User: The target is the bacterial ribosome maturation factor RimM: MNSRVLIGRIGRKHGLGGEFYLTSFVPLPHELPAVFLEETPDSFGEDARKIEIDSLTSASGKWLIAFKDETDSLTGKYISAEKYELADGFYWQDELIGCEVSDPAGVKLGRLAEILEDASQVWVKIETASGETMDVPFLERFVKKVDTAAKKIIADFPESVVVRGE

The starting design is a 68-residue minibinder: GEEEVVEEILSKIKMPVTIPGNQEELEKLLYEAAKAFLEYYVKKKGEEEKLESLIKILKEILERRRKR

The predicted pose of the binder on its target:
Amino acid sequence: MNSRVLIGRIGRKHGLGGEFYLTSFVPLPHELPAVFLEETPDSFGEDARKIEIDSLTSASGKWLIAFKDETDSLTGKYISAEKYELADGFYWQDELIGCEVSDPAGVKLGRLAEILEDASQVWVKIETASGETMDVPFLERFVKKVDTAAKKIIADFPESVVVRGE
Amino acid sequence: GEEEVVEEILSKIKMPVTIPGNQEELEKLLYEAAKAFLEYYVKKKGEEEKLESLIKILKEILERRRKR
């Protein structure tokens, strides 16, 4: 499912060669061919201008971005992009929501319905076919395979880590 | 209250998640996103004098989340 995500804010110019500092809000990909200019961080314009990127580089924890066409001052504007492929082991939340969760033997546990904590400790809510729920930790030792293209997750959760809804 | 404003903004930001478990990098990115939303919020309301206190609350909330 492709949708836009807010990815950063354009800062001050760097040097004389058309580069701007960029504050990122999400992990940025190795290659990013274009972004959309946004006036606010909380909504995406229906007619947002799409701008092609000339370069995107990182040094010392700072990003620099340059655009292929000469553009008016961009400082202070936000950028969004269509969601891109993240590095292995990183997932957009909507890639995970809706996945069918089964154990390694193929027994269906349910559907991943919600991401409960997404910054410091990740839990997910799995909803069974009967509508019952269980909250489980989204950790490497329990989550064996994630196939977002197929919307399938293989995971094995010991009962001791399962928090059932009621 | 100010804490409710910060929590509402945080709820609107859907960060990626990671299985390997190093959330520190994602927390830094979340902080920058939330700060930008707070800056926009106070400017829109004409309440720029509140920004410093809202950022302090943001830092406290993120610290509490880390220690949980």

Where do they meet?

Model: A binder loop pairs its backbone with target Gly89 and Tyr91, while the binder's second helix lies across target Phe25 and reaches target Pro41. All structures and outcomes here are a model's predictions, plausible but unmeasured.

User: Does leucine in place of Ala36, which rests on target Phe25 from the second helix, weaken the binder?

Model: Yes, predicted binding is weaker, so alanine stays. Leucine also reaches target Arg9 and Thr23, but binder Glu32 loses target Phe25, suggesting that the bulk disturbs the helix's fit.

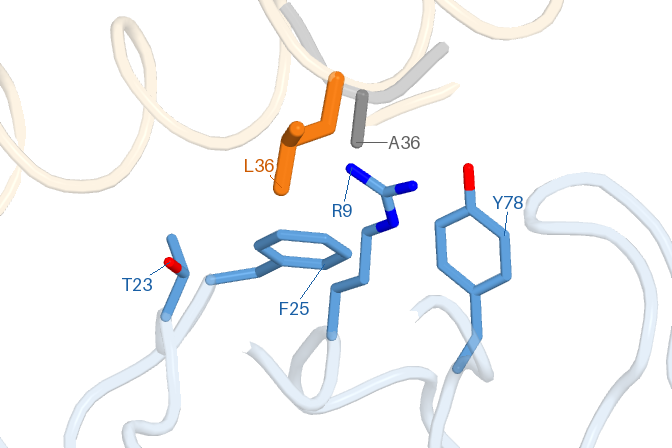
Leucine in place of Ala36 near target Arg9, Thr23 and Phe25, with the old side chain gray, the new orange and the target blue. Throughout, dashed lines are the polar contacts of just the one model drawn; the text counts only contacts that most of the models share.

User: Loop residue Thr18 touches target Phe90 and hydrogen-bonds to the backbone of target Gly89. Would serine in its place outcompete the starting design?

Model: Plausibly it would, by the predictions, and this becomes the working design. Serine keeps Phe90 but loses the hydrogen bond, while binder Val17 gains target Leu96. Perhaps a smaller residue lets the loop settle better.

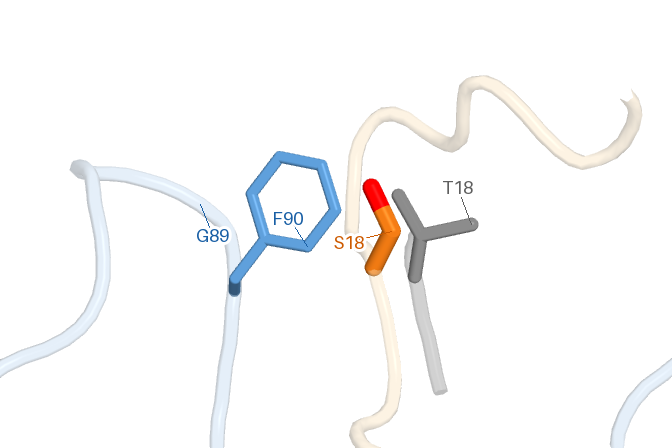
Serine in place of Thr18, with target Gly89 and Phe90.

User: In what direction would arginine in place of Ala33, another helix contact with target Phe25, move binding?

Model: Predicted binding stays put, so alanine remains. Arginine still touches Phe25; elsewhere, new contact with target Ala119 may offset losses at binder Pro16 and Phe37.

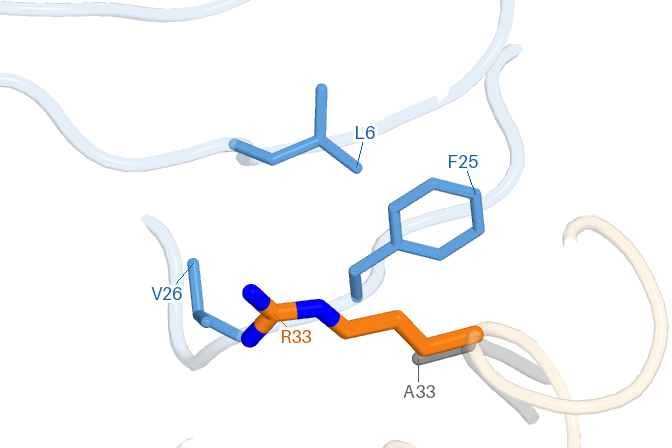
Arginine in place of Ala33, with target Leu6, Phe25 and Val26.

User: Loop residue Val17 pairs backbones with target Tyr91 and nestles against target Leu96, Val122 and Phe138. Does isoleucine in its place make a stronger or weaker candidate?

Model: Neither; it is modelled as equivalent, and valine stays. Isoleucine adds target Gln93, Ile115 and Asp118, but valine may already fill this largely nonpolar pocket adequately.

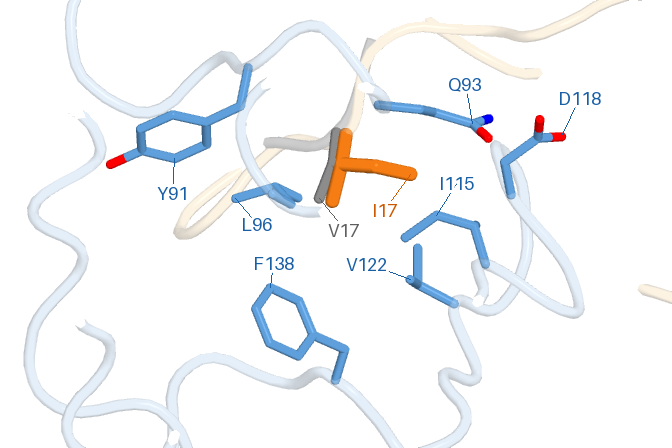
Isoleucine in place of Val17, with target Leu96, Ile115, Val122 and Phe138.

User: Consider histidine in place of Ser11, isoleucine in place of Ala36 and histidine in place of Arg65. First-helix Ser11 has no lasting contact, Ala36 meets target Phe25, and third-helix Arg65 meets target Asp118 and Ser120. Is binding weaker?

Model: Yes, it is predicted to be far weaker, and the candidate is dropped. Ile36 adds target Arg9, Thr23 and Tyr78, His65 shifts to target Ala119, and His11 stays free. Crowding at 36 would fit the leucine result, though it is not isolated here.

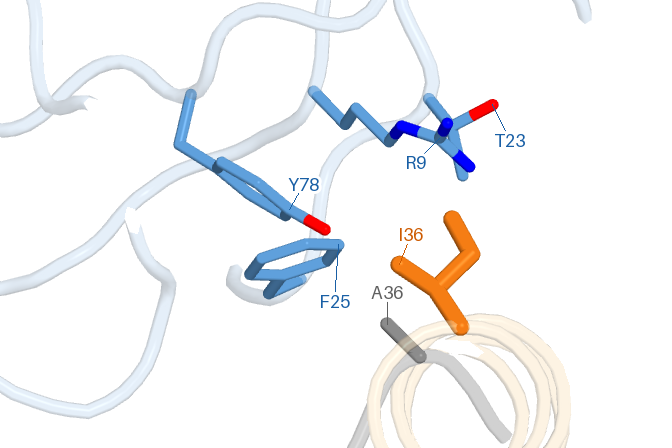
Isoleucine in place of Ala36, with target Arg9, Thr23, Phe25 and Tyr78.

User: Would phenylalanine in place of Leu10, threonine in place of Val17 and alanine in place of Arg65 outcompete the working design? Leu10 has no steady target partner, Val17 occupies the pocket, and Arg65 meets target Asp118 and Ser120.

Model: No, it is expected to lose heavily and is discarded. No reliable bound arrangement emerges, so contacts cannot explain why. A hydroxyl in the nonpolar pocket is one possibility.

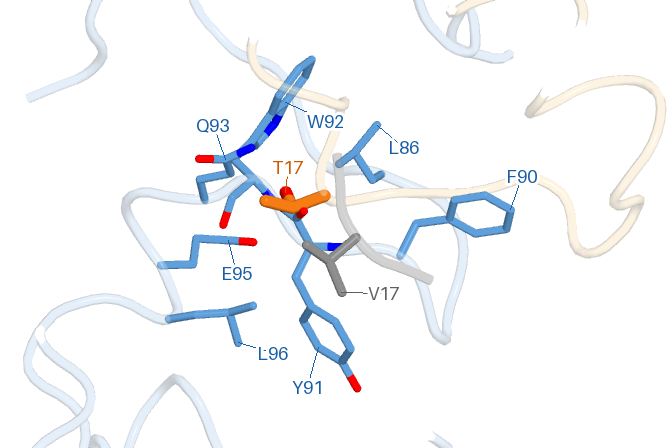
Threonine in place of Val17, overlaid on the earlier pose near target Tyr91 and Leu96.

User: Loop residue Ile19 pairs backbones with target Gly89 and touches target Phe138, Glu140 and Val143. Which way does leucine in its place move binding?

Model: Neither way in the model, so isoleucine stays. Leucine keeps the pairing and lies against target Tyr91, Phe138, Leu139 and Val143, apparently an even hydrophobic trade.

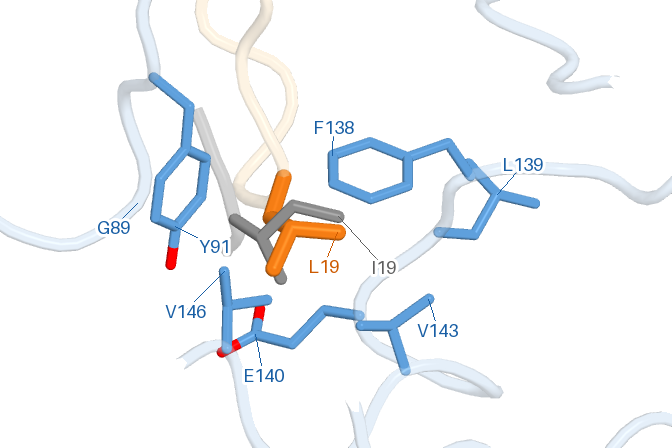
Leucine in place of Ile19, with target Tyr91, Phe138 and Val143.

User: Is a candidate stronger or weaker with lysine in place of Glu32, valine in place of Ala36 and threonine in place of Arg68? Glu32 touches target Thr23 and Phe25, Ala36 shares Phe25, and terminal Arg68 grazes target Gln121.

Model: Much weaker, the predictions suggest, so none is kept. Lys32 loses Phe25, Val36 adds target Tyr78, and Thr68 still grazes Gln121. Bulk at 36 or the charge reversal at 32 could be responsible.

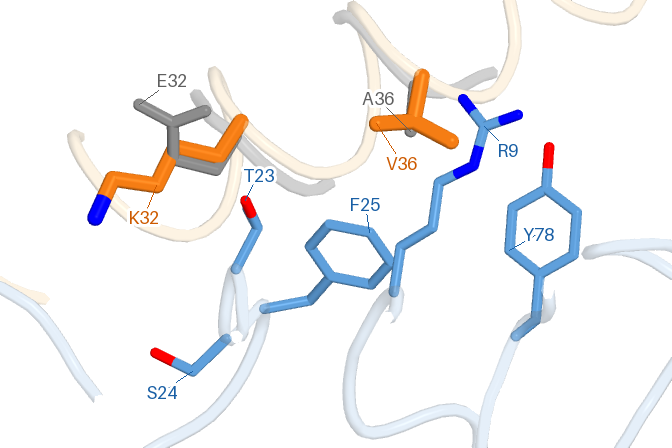
Valine in place of Ala36 and lysine in place of Glu32, with target Thr23, Phe25 and Tyr78.

User: Take isoleucine in place of Val17, glycine in place of Pro20 and asparagine in place of Leu29. Val17 sits in the pocket, loop residue Pro20 touches target Glu140, and helix residue Leu29 covers target Ser24 through Pro27. Is binding weaker?

Model: Not weaker; it is predicted to be stronger, and this becomes the working design. Ile17 adds target Gln93 and Ile115, Gly20 only skims the target, and Asn29 hydrogen-bonds to target Ser24's backbone and side chain. Binder Lys28 also bonds to target Gly61's backbone. Isoleucine alone makes no difference, so the new polar bonds or a more flexible loop may contribute.

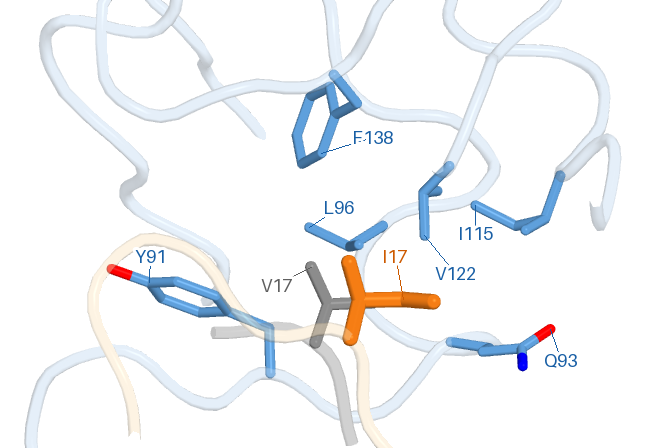
Isoleucine in place of Val17, with target Gln93, Leu96, Ile115 and Phe138.

User: Would alanine in place of Ile17, threonine in place of Asn29 and histidine in place of Tyr40 outcompete that? Ile17 fills the pocket, Asn29 bonds to target Ser24, and helix residue Tyr40 covers target Thr40, Pro41 and Asp42.

Model: No, it is predicted to lose by a wide margin and is set aside. Ala17 keeps its backbone pairing but otherwise touches only target Phe138, Thr29 loses Ser24, and His40 hydrogen-bonds to Asp42. The emptied pocket and lost bonds may both matter.

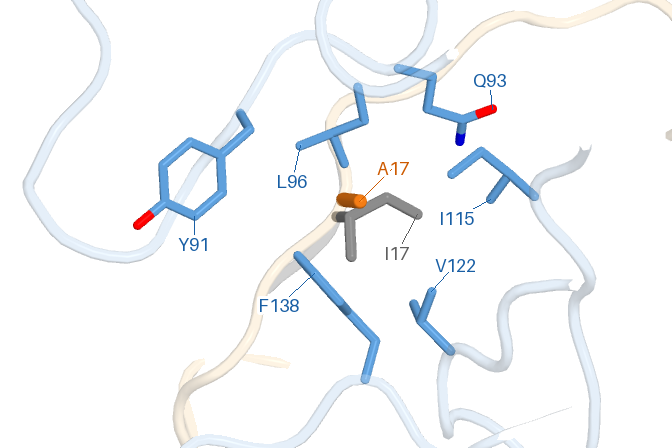
Alanine in place of Ile17, with target Leu96, Val122 and Phe138.

User: Where does binding go with leucine in place of Ile19, glycine in place of Phe37 and asparagine in place of Arg66? Ile19 lies by target Phe138, helix residue Phe37 touches target Leu6, Pro41 and Asp42, and Arg66 has no regular partner.

Model: Computed binding holds level, and the working design stands. Leu19 keeps the same partners, Asn66 brushes target Ser120, and Gly37 loses contact, suggesting that ring is dispensable.

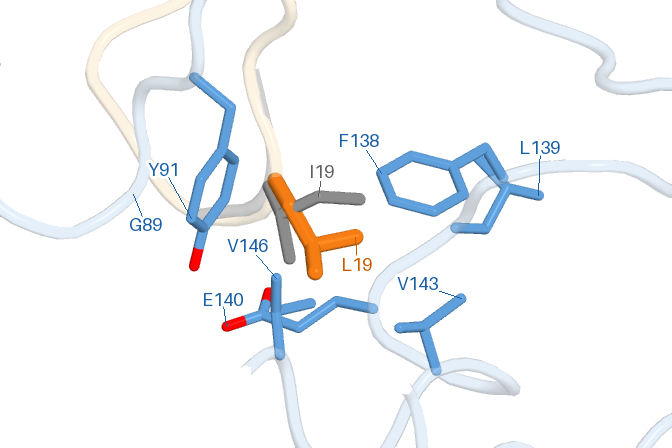
Leucine in place of Ile19, with target Phe138, Leu139 and Val143.

User: Is it stronger or weaker with lysine in place of Gly20, leucine in place of Glu25 and asparagine in place of Tyr40? Gly20 skims target Gly89 and Glu140, helix residue Glu25 touches target Pro27, and Tyr40 covers target Thr40 through Asp42.

Model: Neither; it seems equivalent in the model and is not adopted. Lys20 forms salt bridges with target Asp88 and Glu140, Leu25 keeps Pro27, and Asn40 hydrogen-bonds to Asp42. These polar contacts may only repay the cost of displacing water.

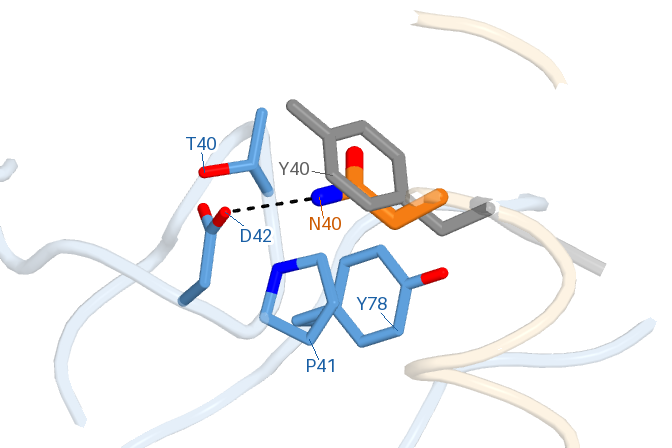
Asparagine in place of Tyr40, with target Thr40, Pro41 and Asp42.

User: Does asparagine in place of Ile19, whose target partners include Tyr91, Leu139 and Val143, weaken binding?

Model: Predicted binding is not weaker, just equivalent, and isoleucine stays. Asparagine gives up those partners but pairs backbones with target Glu140 as well as Gly89, which may compensate.

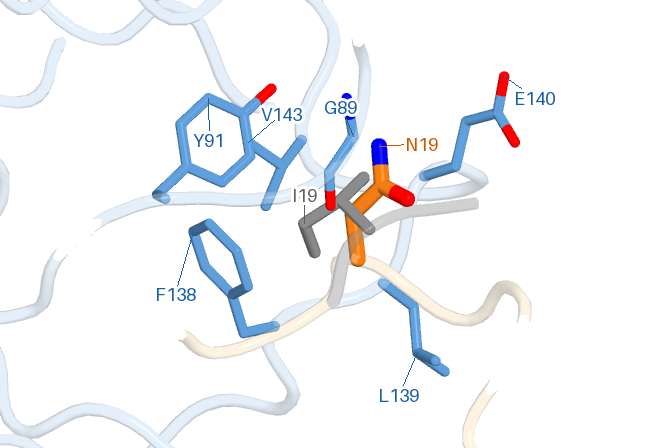
Asparagine in place of Ile19, with target Gly89, Phe138 and Glu140.

User: Would glutamine in place of Glu32, against target Thr23 and Phe25, outcompete the working design?

Model: Plausibly not; they are modelled as evenly matched, so glutamate stays. Glutamine touches the same residues, implying that the negative charge is unnecessary.

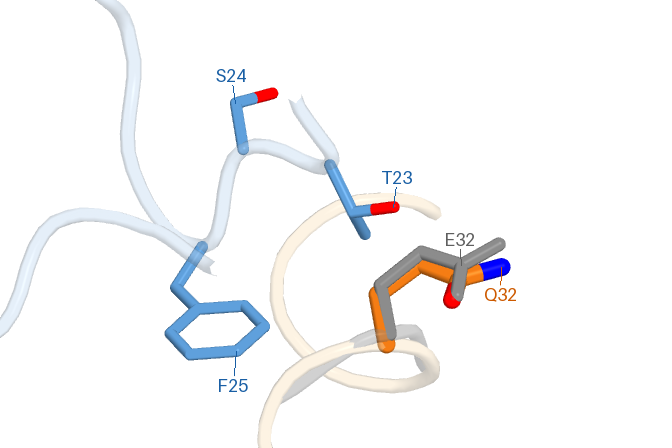
Glutamine in place of Glu32, with target Thr23 and Phe25.

User: Lys44, late in the second helix, grazes target Asp42. Which way would glutamate in its place move binding?

Model: No shift is predicted, and lysine remains. Glutamate has no steady contact, but there is probably little to lose here.

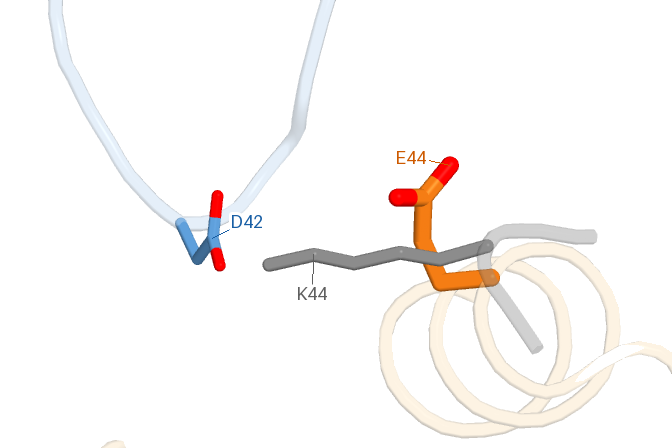
Glutamate in place of Lys44, with target Asp42.

User: Consider valine in place of Ile13, aspartate in place of Glu32 and phenylalanine in place of Tyr40. Loop residue Ile13 brushes target Glu117, Glu32 meets target Thr23 and Phe25, and Tyr40 covers target Thr40 through Asp42. Stronger or weaker?

Model: Neither, by the predictions, so nothing carries forward. Val13 brushes target Asp118, while Asp32 and Phe40 keep the old partners, as might be expected of conservative mutations.

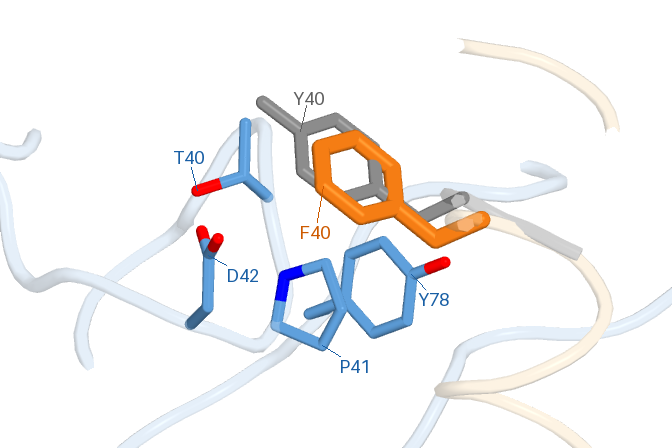
Phenylalanine in place of Tyr40, with target Thr40, Pro41 and Asp42.

User: Is binding weaker with valine in place of Glu25, glutamine in place of Ala33 and aspartate in place of Arg66? Glu25 touches target Pro27, Ala33 touches target Phe25, and Arg66 is free.

Model: It is computed to be equivalent, leaving the working design unchanged. Gln33 hydrogen-bonds to Phe25's backbone, Val25 loosens from Pro27, and Asp66 stays free. Gains and losses may cancel.

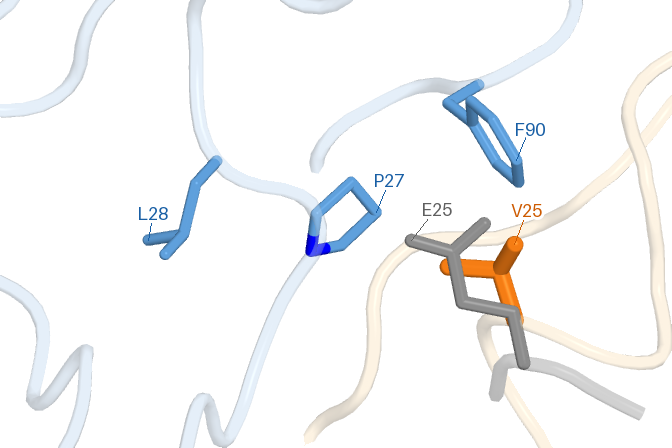
Valine in place of Glu25, with target Pro27 and Phe90.

User: Would arginine in place of Asn22, a loop residue just reaching target Phe90, beat the working design?

Model: Probably not; the predictions are evenly matched, and asparagine stays. Arginine rests more fully on Phe90, but binder Ile19 loses target Val143, among other shifts that seem to balance.

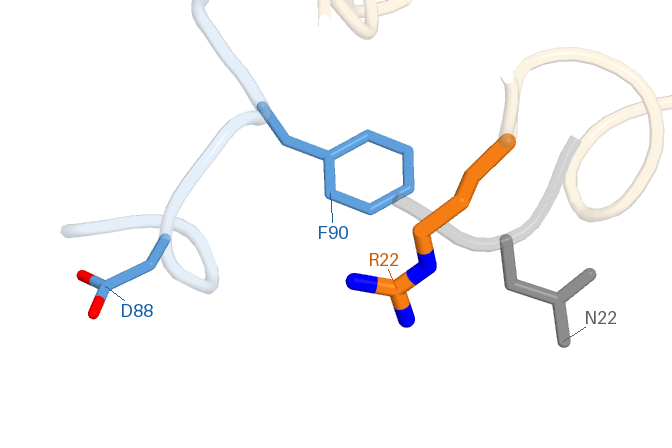
Arginine in place of Asn22, with target Asp88 and Phe90.

User: In what direction does glutamine in place of Lys14, lightly touching target Gln93 from the loop, move binding?

Model: It is expected to stay put, so lysine remains. Glutamine only brushes target Gln93 and Asp118, suggesting a peripheral position.

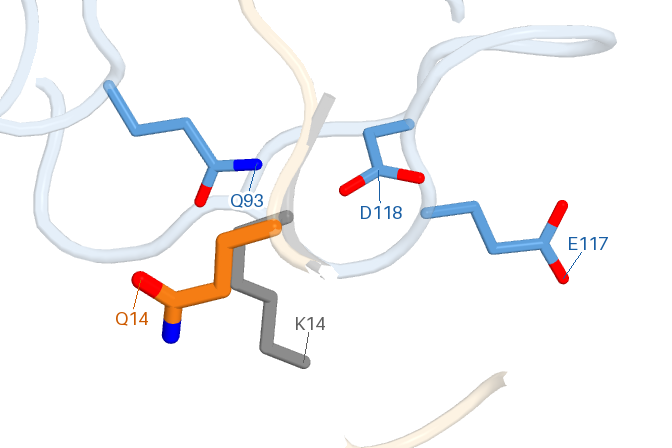
Glutamine in place of Lys14, with target Gln93 and Asp118.

User: Which design is best overall?

Model: The one with serine in place of Thr18, isoleucine in place of Val17, glycine in place of Pro20 and asparagine in place of Leu29. It has a confidently modelled interface and is predicted to bind far better than the start: GEEEVVEEILSKIKMPISIGGNQEELEKNLYEAAKAFLEYYVKKKGEEEKLESLIKILKEILERRRKR

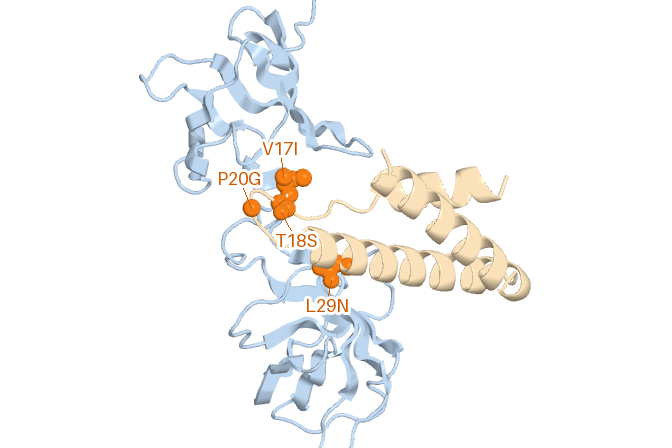
The final complex, with the target pale blue, the binder pale orange and mutated side chains as orange spheres.

User: What does this target want from a binder?

Model: The predictions favor a loop whose positions 17 and 19 pair backbones with target Tyr91 and Gly89. Position 17 suits valine or isoleucine, filling the pocket of target Leu96, Val122 and Phe138. Serine is preferred to threonine at 18, while 19 accepts isoleucine, leucine or asparagine.

On the helix, they favor alanine at 36 against target Phe25, and asparagine at 29 bonding to target Ser24, though its benefit appears only alongside binder Ile17 and Gly20. Binder positions 25, 33, 37 and 40 appear tolerant, and extra peripheral salt bridges bring no evident gain.

They argue against larger side chains at 36. Alanine or threonine at 17 and lysine at 32 are also best avoided, although that evidence comes only from combined mutations.